# Side-chain changes in a minibinder against phosphopantetheine adenylyltransferase

Target, phosphopantetheine adenylyltransferase from Mollicutes: MKIAIYPGSFDPFHQGHLNVVRKASLLFDRLYIVVSRNINKTTSFKLDSRVRLITEVTKDIKNVEVIRNDDKLTTDIAKLVDAKYIIRGLRNKNDFDYELAYYDGFKSLDPNIEVIYFISSSQTRALSSSTIKEIEFFKKD

Starting binder, 84 residues: SLLNNPESRSEIRNVAMALLLIVQQRGLESYSFTEKLSDSGEEITVTVRVTDPNDPNGYEVEVTDESGKIETVPAIDLFAELDQ

Backbone model:
């Protein structure tokens, strides 16, 4: 039985997160969305509200469940639900260095855990002014 | 006005984003959620409603305050603030 967790603050949960859930739900027998407190924000969207709304968003995806996480390490949650896989999203270049450190941390805590990355769909990313200028720059030649 | 206050507007936008997904994923015409504002503790109800099922931007956000006063904004106007 292939079990994965998808951890995050999801503050707020958006289409990019839902796209990752859909992709992961096709690959695993069970997917747990682990909704954590946002330690870095003092005025975050309430954890209880986020859990309830994410549950409603994903209600019709049969192999998806939502877990509230107040204070546990991601690897401890994985052990509690017998998950061997951690799902992560990768949105942009700035995320990449942090994700490498995060991966190293997971492996140091549990060498048998696997981390699977999904790149966010461009449908949910707005093009920046700098991205548009770059496209126009390369079209000149 | 709740939609003119930057802090309450931001919280409403966060709730509305999740409600939009619920409406889209479950094929609903509308969905409502009651939330307490962090600043005031005021209990508000946020509703996302389909206004045109053939328009990818055919959604509106309705906010009802404690007194029952209703404010409505197109969802695209509320979410466009996240881009820049």
């Amino acid at each position: 039985m292939k079990i994965a967790i998808y951890p995050g603050s999801f503050d707020p949960f958006h289409q990019g997160h839902l796209n990752v859930v859909r992709k992961a739900s096709l690959l695993f027998d069970r997917l747990y969305i682990v909704v954590s407190r946002n330690i870095n924000k003092t005025t975050s969207f309430k954890l209880d509200s986020r859990v309830r709304l994410i549950t409603e968003v994903t209600k019709d995806i049969k192999n998806v469940e939502v877990i509230r996480n107040d204070d546990k390490l991601t690897t401890d949650i994985a052990k509690l639900v017998d998950a061997k896989y951690i799902i992560r999203g990768l949105r942009n270049k700035n995320d990449f260095d942090y994700e490498l450190a995060y991966y190293d941390g997971f492996k140091s805590l549990d060498p048998n855990i696997e981390v699977i990355y999904f790149i966010s769909s461009s449908q949910t990313r707005a093009l920046s002014s700098s991205t548009i200028k770059e496209i126009e720059f390369f079209k000149k030649d | 006005s709740l939609l003119n206050n930057p802090e309450s507007r931001s919280e409403i936008r966060n709730v509305a984003m999740a409600l939009l997904l619920i409406v889209q994923q479950r094929g609903l015409e509308s969905y409502s959620f009651t939330e307490k504002l962090s600043d005031s503790g005021e209990e508000i109800t946020v509703t996302v409603r389909v206004t045109d099922p053939n328009d990818p931007n055919g959604y509106e956000v309705e906010v009802t305050d404690e007194s029952g006063k209703i404010e409505t904004v197109p969802a695209i106007d509320l979410f466009a603030e996240l881009d820049q």

The site on the target combines a loop bearing Pro12, Phe13 and His14, another bearing Phe45, and a helix presenting Leu53 and Val57, with charged residues such as Arg22 and Glu56 nearby. The binder meets it with its first helix and first strand.

All structures and binding outcomes here are computed predictions, and none comes from an experiment. Each step alters the incumbent, the best design so far, and is compared with it.

## Step 1: leucine 21 to isoleucine, glutamate 35 to alanine

Binder Leu21 nestles against target Phe13, His14, Gln15 and Val57, while binder Glu35 hydrogen-bonds to target Ser49. Predicted affinity decreases, and the incumbent stays. Ile21 retains only target His14, and Ala35 trades the hydrogen bond for contact with target Phe45. Either loss could be responsible.

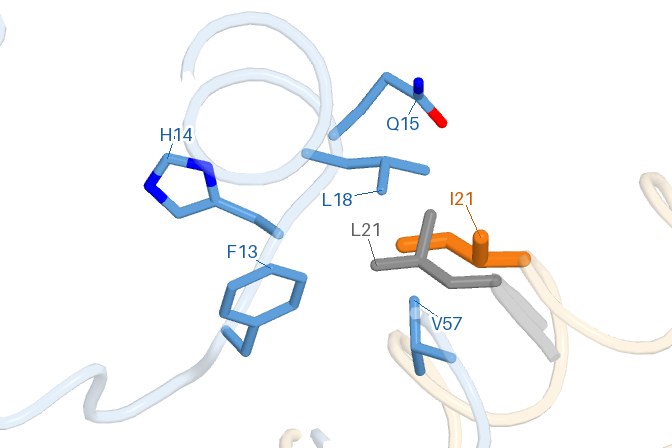
Leucine 21 to isoleucine beside target Phe13, His14, Gln15 and Val57, with the old side chain gray, the new one orange and target residues blue. Each close-up shows one of several predicted models, with close polar atoms joined by dashes; only those that persist from model to model count as bonds in the text.

## Step 2: threonine 34 to glutamate

Thr34, on the binder's strand, only grazes target Arg52. The change is predicted to be harmless but is not adopted. Glu34 finds no lasting partner, suggesting that a nearby opposite charge does not guarantee a salt bridge.

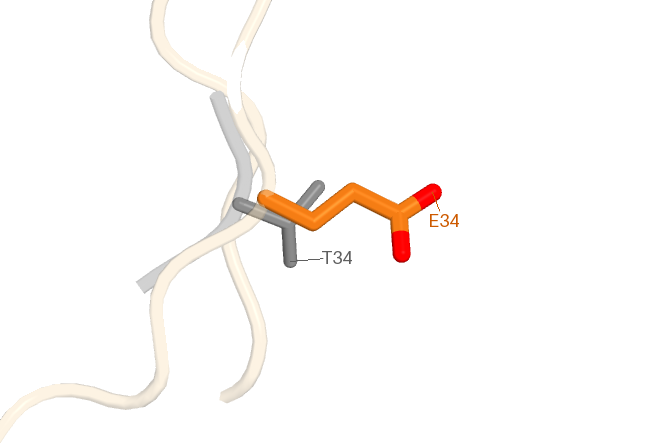
Threonine 34 to glutamate, with no target residue near enough to draw.

## Step 3: valine 15 to phenylalanine, glutamate 35 to tyrosine

The binder's helical Val15 rests on target Phe45, and its Glu35 bonds to target Ser49. Computed binding goes down sharply, and both changes are dropped. No reliable complex is predicted. The aromatic rings may be too bulky, but their effects cannot be separated.

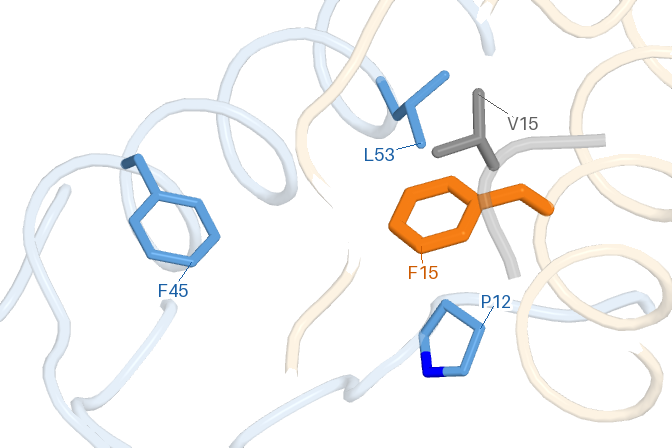
Valine 15 to phenylalanine, with target Pro12, Phe45 and Leu53.

## Step 4: leucine 19 to methionine

Leu19, in the binder's helix, makes marginal contact with target Leu53. Predicted affinity increases greatly, and this design becomes the incumbent. Met19 is just as peripheral, but binder Ile22 now reaches target Leu53. The flexible, unbranched methionine may let the helix settle better, although the contacts hardly explain so large a gain.

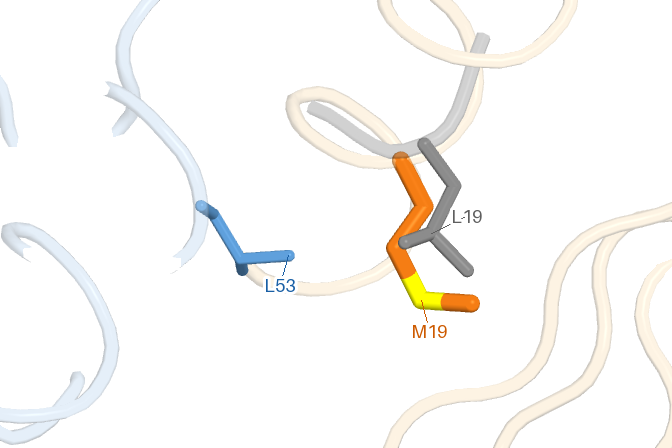
Leucine 19 to methionine, with target Leu53.

## Step 5: valine 15 to arginine, isoleucine 22 to leucine

Binder Val15 touches target Phe45, and binder Ile22, two turns along, lies against target Leu53, Glu56 and Val57. The pair is predicted to be very harmful and is discarded. The binder's placement becomes uncertain. A charge in a nonpolar contact, altered branching at position 22, or both could be the cause.

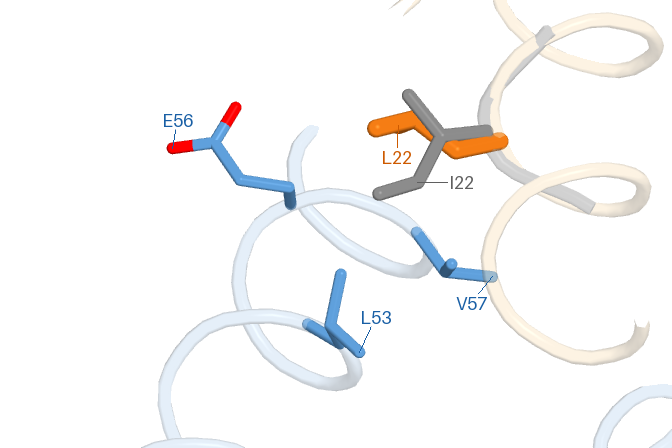
Isoleucine 22 to leucine, with target Leu53, Glu56 and Val57.

## Step 6: asparagine 14 to tyrosine

Asn14, on the binder's helix, sits against target Pro12 and Phe45. With tyrosine, computed binding goes down, so asparagine stays. Tyr14 keeps both partners, but binder Ser38 loses a hydrogen bond to the backbone of target Ser44. The larger ring may disturb its surroundings without adding useful packing.

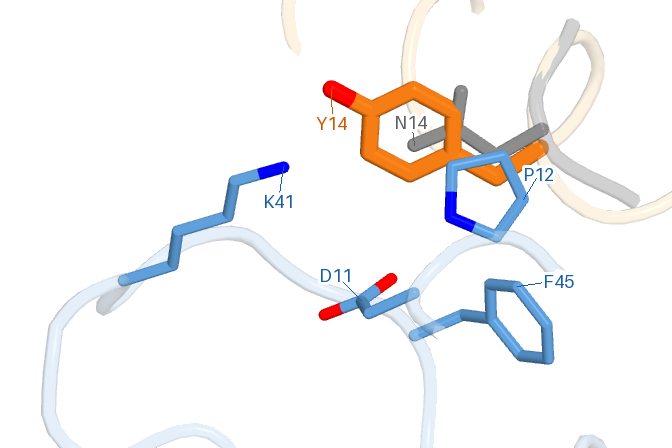
Asparagine 14 to tyrosine, with target Asp11, Pro12, Lys41 and Phe45.

## Step 7: isoleucine 22 to leucine, arginine 26 to asparagine

Binder Ile22 contacts target Leu53, Glu56 and Val57, while binder Arg26 forms a salt bridge with that glutamate, close to target Lys59. Predicted affinity decreases steeply, and the incumbent stands. No dependable binding mode emerges. Any relief from the lysine's like charge is presumably outweighed by a lost salt bridge or altered packing.

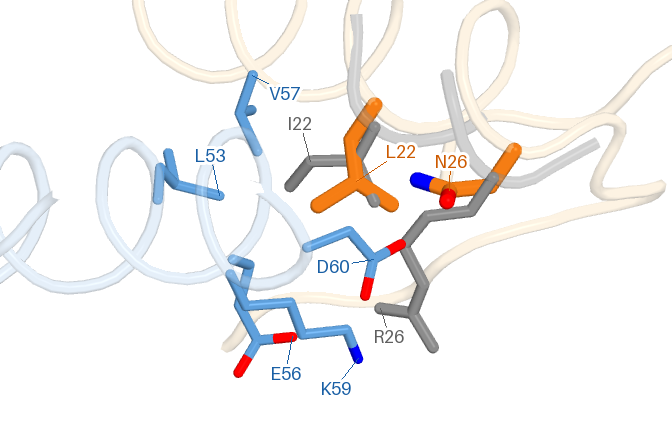
Isoleucine 22 to leucine and arginine 26 to asparagine, with target Leu53, Glu56, Val57 and Lys59.

## Step 8: asparagine 14 to isoleucine, methionine 17 to isoleucine

Both helical binder residues touch target Pro12, and Asn14 also meets target Phe45. The changes are predicted to be harmful and are not kept. Ile14 loses the phenylalanine, Ile17 adds target His14, and the binder's Ser38 hydrogen bond disappears. Extra hydrophobicity seems not to compensate for a poorer fit.

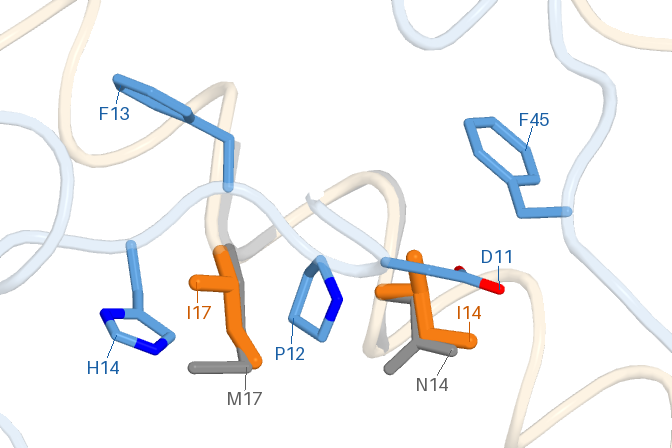
Asparagine 14 and methionine 17 to isoleucine near target Pro12, His14 and Phe45, with the old binder overlaid on the new pose.

## Step 9: leucine 21 to serine, isoleucine 22 to leucine

Binder Leu21 spans target Phe13, His14, Gln15 and Val57, while binder Ile22 covers target Leu53, Glu56 and Val57. Computed binding goes far down, and the pair is rejected. The complex cannot be modelled with confidence. Small, polar serine probably leaves nonpolar surface uncovered, though Leu22 may share the blame.

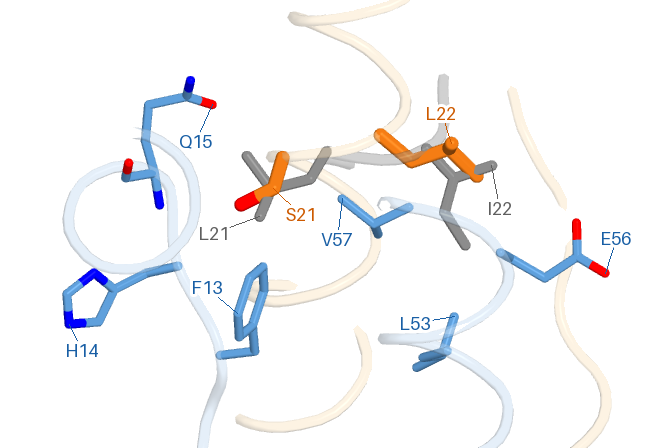
Leucine 21 to serine and isoleucine 22 to leucine, with target Phe13, His14, Leu53 and Val57.

## Step 10: glutamate 11 to tyrosine, phenylalanine 33 to serine

The binder's helical Glu11 leans on target Phe45, and its strand residue Phe33 covers target Ser49, Arg52 and Leu53. Predicted affinity decreases greatly, so neither change is kept. Tyr11 touches target Ser44 and Phe45, while target Arg52 gains a hydrogen bond with binder Ser33 and a salt bridge with binder Glu35. These apparently cannot replace the ring's packing, though the binder's Ser38 hydrogen bond is also lost.

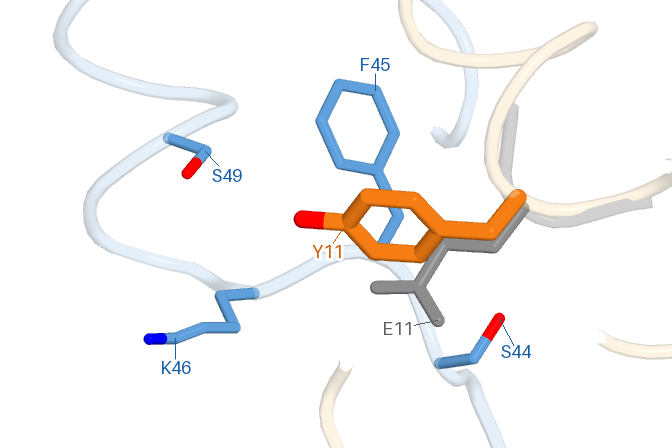
Glutamate 11 to tyrosine, with target Ser44, Phe45, Lys46 and Ser49.

## Step 11: leucine 82 to phenylalanine

Leu82, in the binder's C-terminal loop, has no consistent contact with the target. The change is predicted to be helpful and joins Met19 in the incumbent. Phe82 reaches target Pro12, probably benefiting from the favorable packing of aromatic rings against proline.

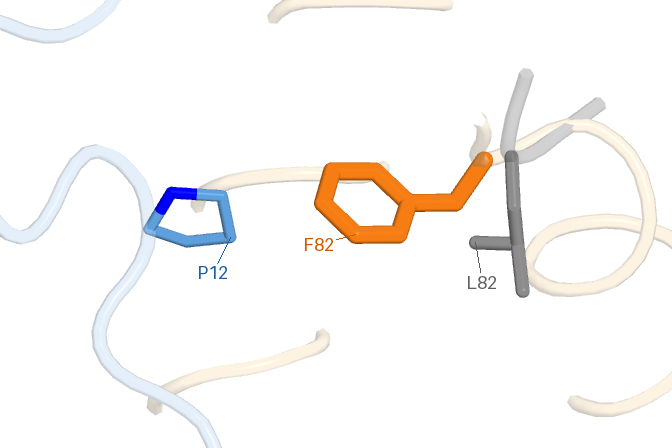
Leucine 82 to phenylalanine, with target Pro12.

## Step 12: arginine 26 to aspartate, phenylalanine 33 to lysine

Binder Arg26 pairs with target Glu56, and binder Phe33 lies across target Ser49, Arg52 and Leu53. Computed binding goes down severely, leaving the incumbent in place. No trustworthy arrangement is found. Both changes could cause repulsion, with aspartate facing the target's glutamate and lysine its arginine.

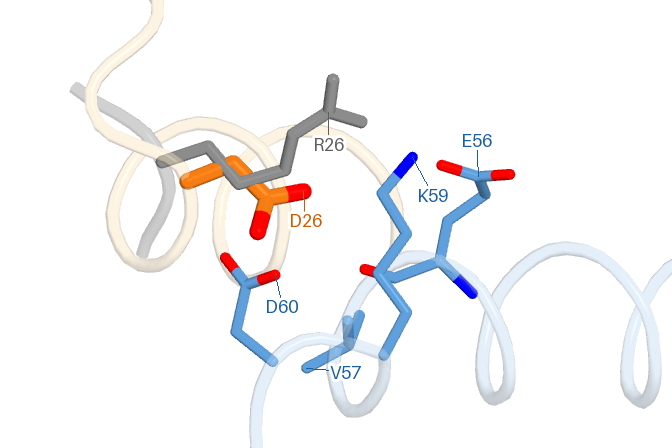
Arginine 26 to aspartate near target Glu56, Lys59 and Asp60, with the variant overlaid on the earlier pose.

## Step 13: asparagine 14 to glutamate

Binder Asn14 presents a neutral amide to target Pro12 and Phe45. Glutamate is predicted to be harmful and is set aside. Glu14 forms a salt bridge with target Lys41, but approaches target Asp11 and loses target Phe45. Repulsion and reduced packing likely outweigh the new pairing.

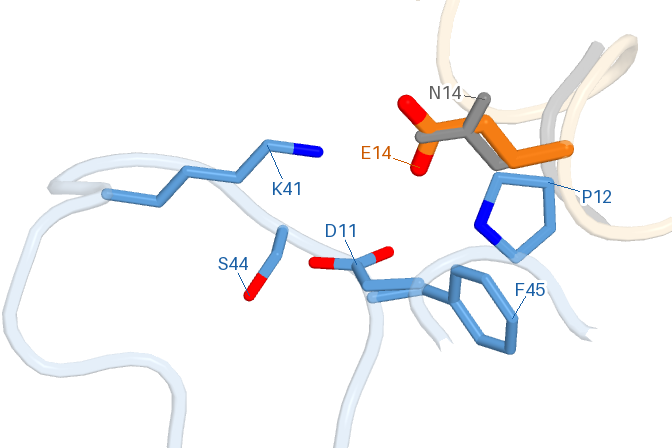
Asparagine 14 to glutamate, with target Asp11, Pro12, Lys41 and Phe45.

## Step 14: glutamate 11 to glutamine

In this incumbent, binder Glu11 only brushes target Phe45. Predicted affinity is essentially unchanged, and glutamate remains. Gln11 touches target Ser44 and hydrogen-bonds to its backbone, while binder Glu35 bonds to the backbone of target Lys46. Such bonds may merely replace those made with water.

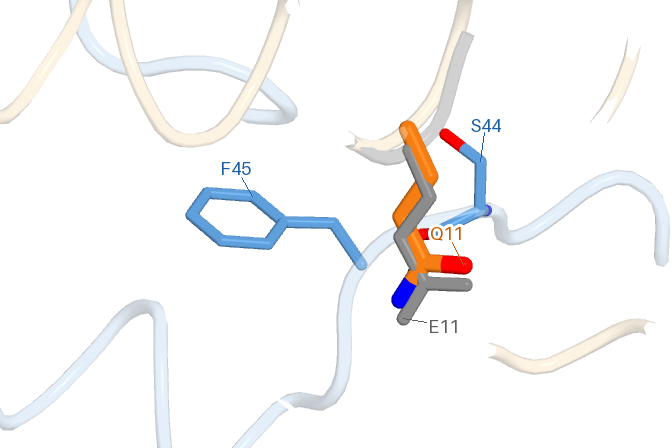
Glutamate 11 to glutamine, with target Ser44 and Phe45.

## Step 15: isoleucine 22 to methionine

Binder Ile22 fits against target Leu53, Glu56 and Val57. This single change is predicted to be very harmful and is rejected. Met22 loses target Leu53, as does binder Ala18, which now meets target Phe45. Although binder Tyr31 picks up the leucine, compact, branched isoleucine appears to seat the helix better.

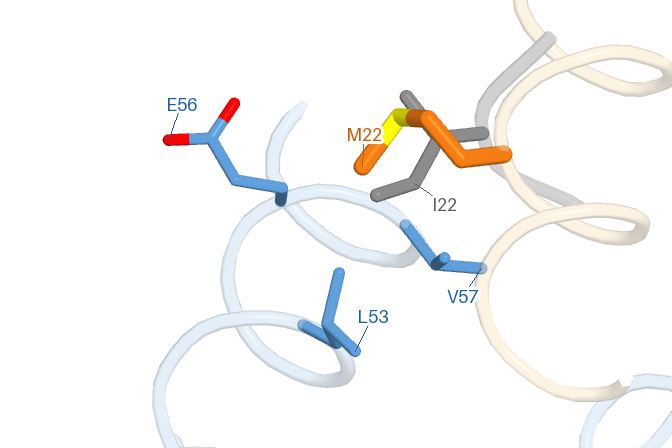
Isoleucine 22 to methionine, with target Leu53, Glu56 and Val57.

## Step 16: methionine 17 to tyrosine, isoleucine 22 to methionine

Binder Met17 rests on target Pro12, and binder Ile22 on target Leu53, Glu56 and Val57. Computed binding goes down sharply, and the incumbent holds. Tyr17 adds target His14, but Met22 again misses target Leu53. Methionine alone could explain the decline, leaving tyrosine's effect unknown.

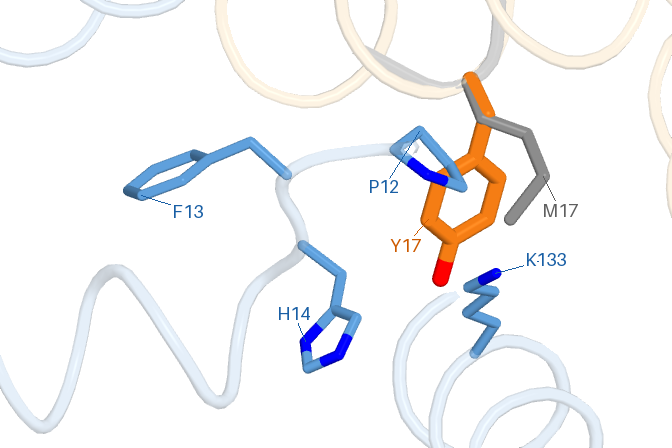
Methionine 17 to tyrosine near target Pro12, Phe13 and His14, with the old binder overlaid on the new pose.

## Step 17: phenylalanine 33 to proline

The ring of binder Phe33 contacts target Ser49, Arg52 and Leu53. Predicted affinity decreases greatly, so phenylalanine stays. The binder has no clear placement. Proline removes both the aromatic ring and a backbone hydrogen-bond donor, so it may spoil the strand as well as the packing.

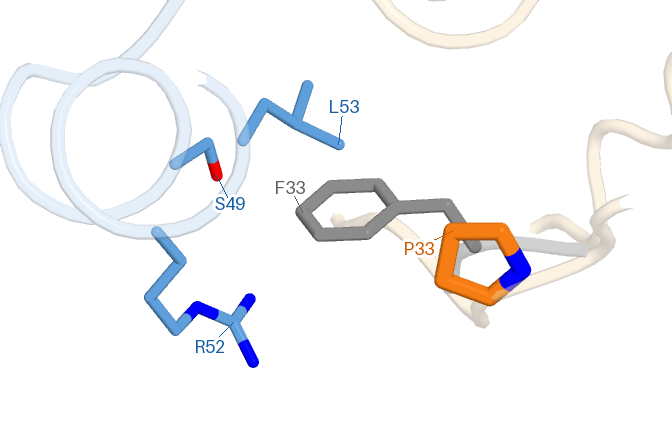
Phenylalanine 33 to proline near target Ser49, Arg52 and Leu53, with the variant overlaid on the earlier pose.

## Step 18: glutamate 81 to aspartate, glutamine 84 to tryptophan

Neither of these residues in the binder's terminal loop steadily engages the target. Computed binding goes up, and both changes enter the incumbent. Trp84 lies against target His14, and its backbone hydrogen-bonds to target Arg91, while Asp81 remains unengaged. Tryptophan is the likelier contributor, but is not tested alone. The binder's Ser38 hydrogen bond is lost, suggesting that it is dispensable.

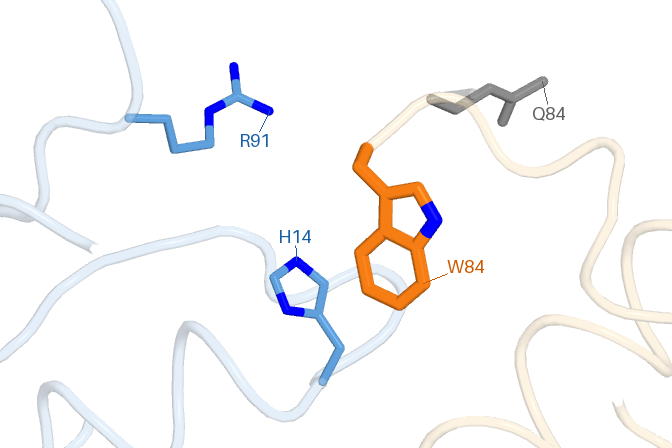
Glutamine 84 to tryptophan near target His14 and Arg91, with the old binder overlaid on the new pose.

## Step 19: methionine 19 to valine

Binder Met19 just skims target Leu53. Valine is predicted to be harmful, and methionine is retained. Val19 makes similarly faint contact, while hydrogen bonding to target Lys46 passes from binder Lys36 to binder Glu35. The contacts explain little, but methionine's advantage over both leucine and valine suggests a preference for a long, unbranched chain.

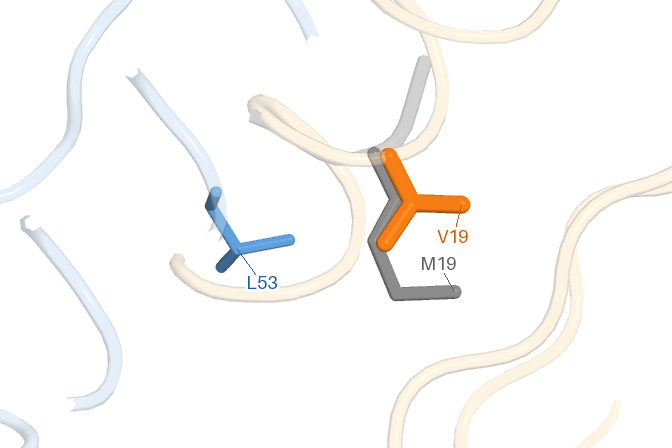
Methionine 19 to valine, with target Leu53.

## The final design

The best design comes from step 18 and carries Met19, Asp81, Phe82 and Trp84. Its predicted binding is far better than that of the start, and its interface is modelled with confidence.

Final sequence: SLLNNPESRSEIRNVAMAMLLIVQQRGLESYSFTEKLSDSGEEITVTVRVTDPNDPNGYEVEVTDESGKIETVPAIDLFADFDW

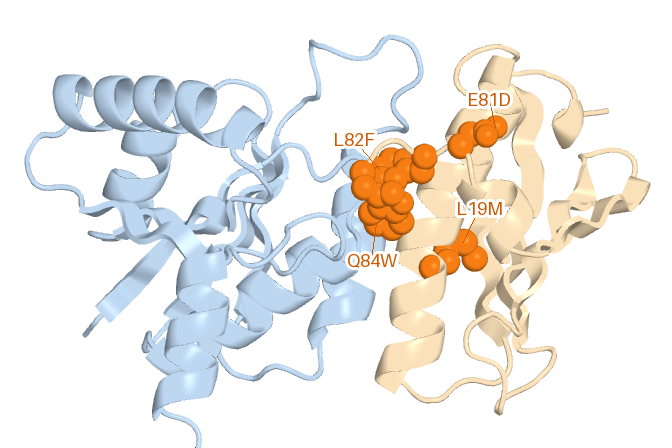
The final complex, with the target pale blue, the binder pale orange and side chains that differ from the start as orange spheres.

## What this target wants from a binder

The predictions favor a closely fitted hydrophobic core. Binder Leu21 bridges target Phe13, His14 and Val57, binder Ile22 covers target Leu53 and Val57, and binder Phe33 lays an aromatic ring across target Ser49, Arg52 and Leu53. Shape appears crucial at position 22, where even methionine is strongly disfavored. Every design with leucine there also fares badly, though always alongside another change.

Around this core, the favored binder keeps small, neutral Asn14 and compact Val15 by target Phe45, and a positive Arg26 beside target Glu56. The evidence for binder positions 15, 21 and 26 comes only from paired changes. Predicted gains arise at the margins, with flexible methionine at position 19 and aromatic residues at 82 and 84 that reach target Pro12 and His14.

The predictions argue against replacing core residues with polar ones, putting proline in the contacting strand, or placing a bulky or acidic residue at binder position 14. Added hydrogen bonds and salt bridges do not by themselves ensure better computed binding, especially where packing is lost.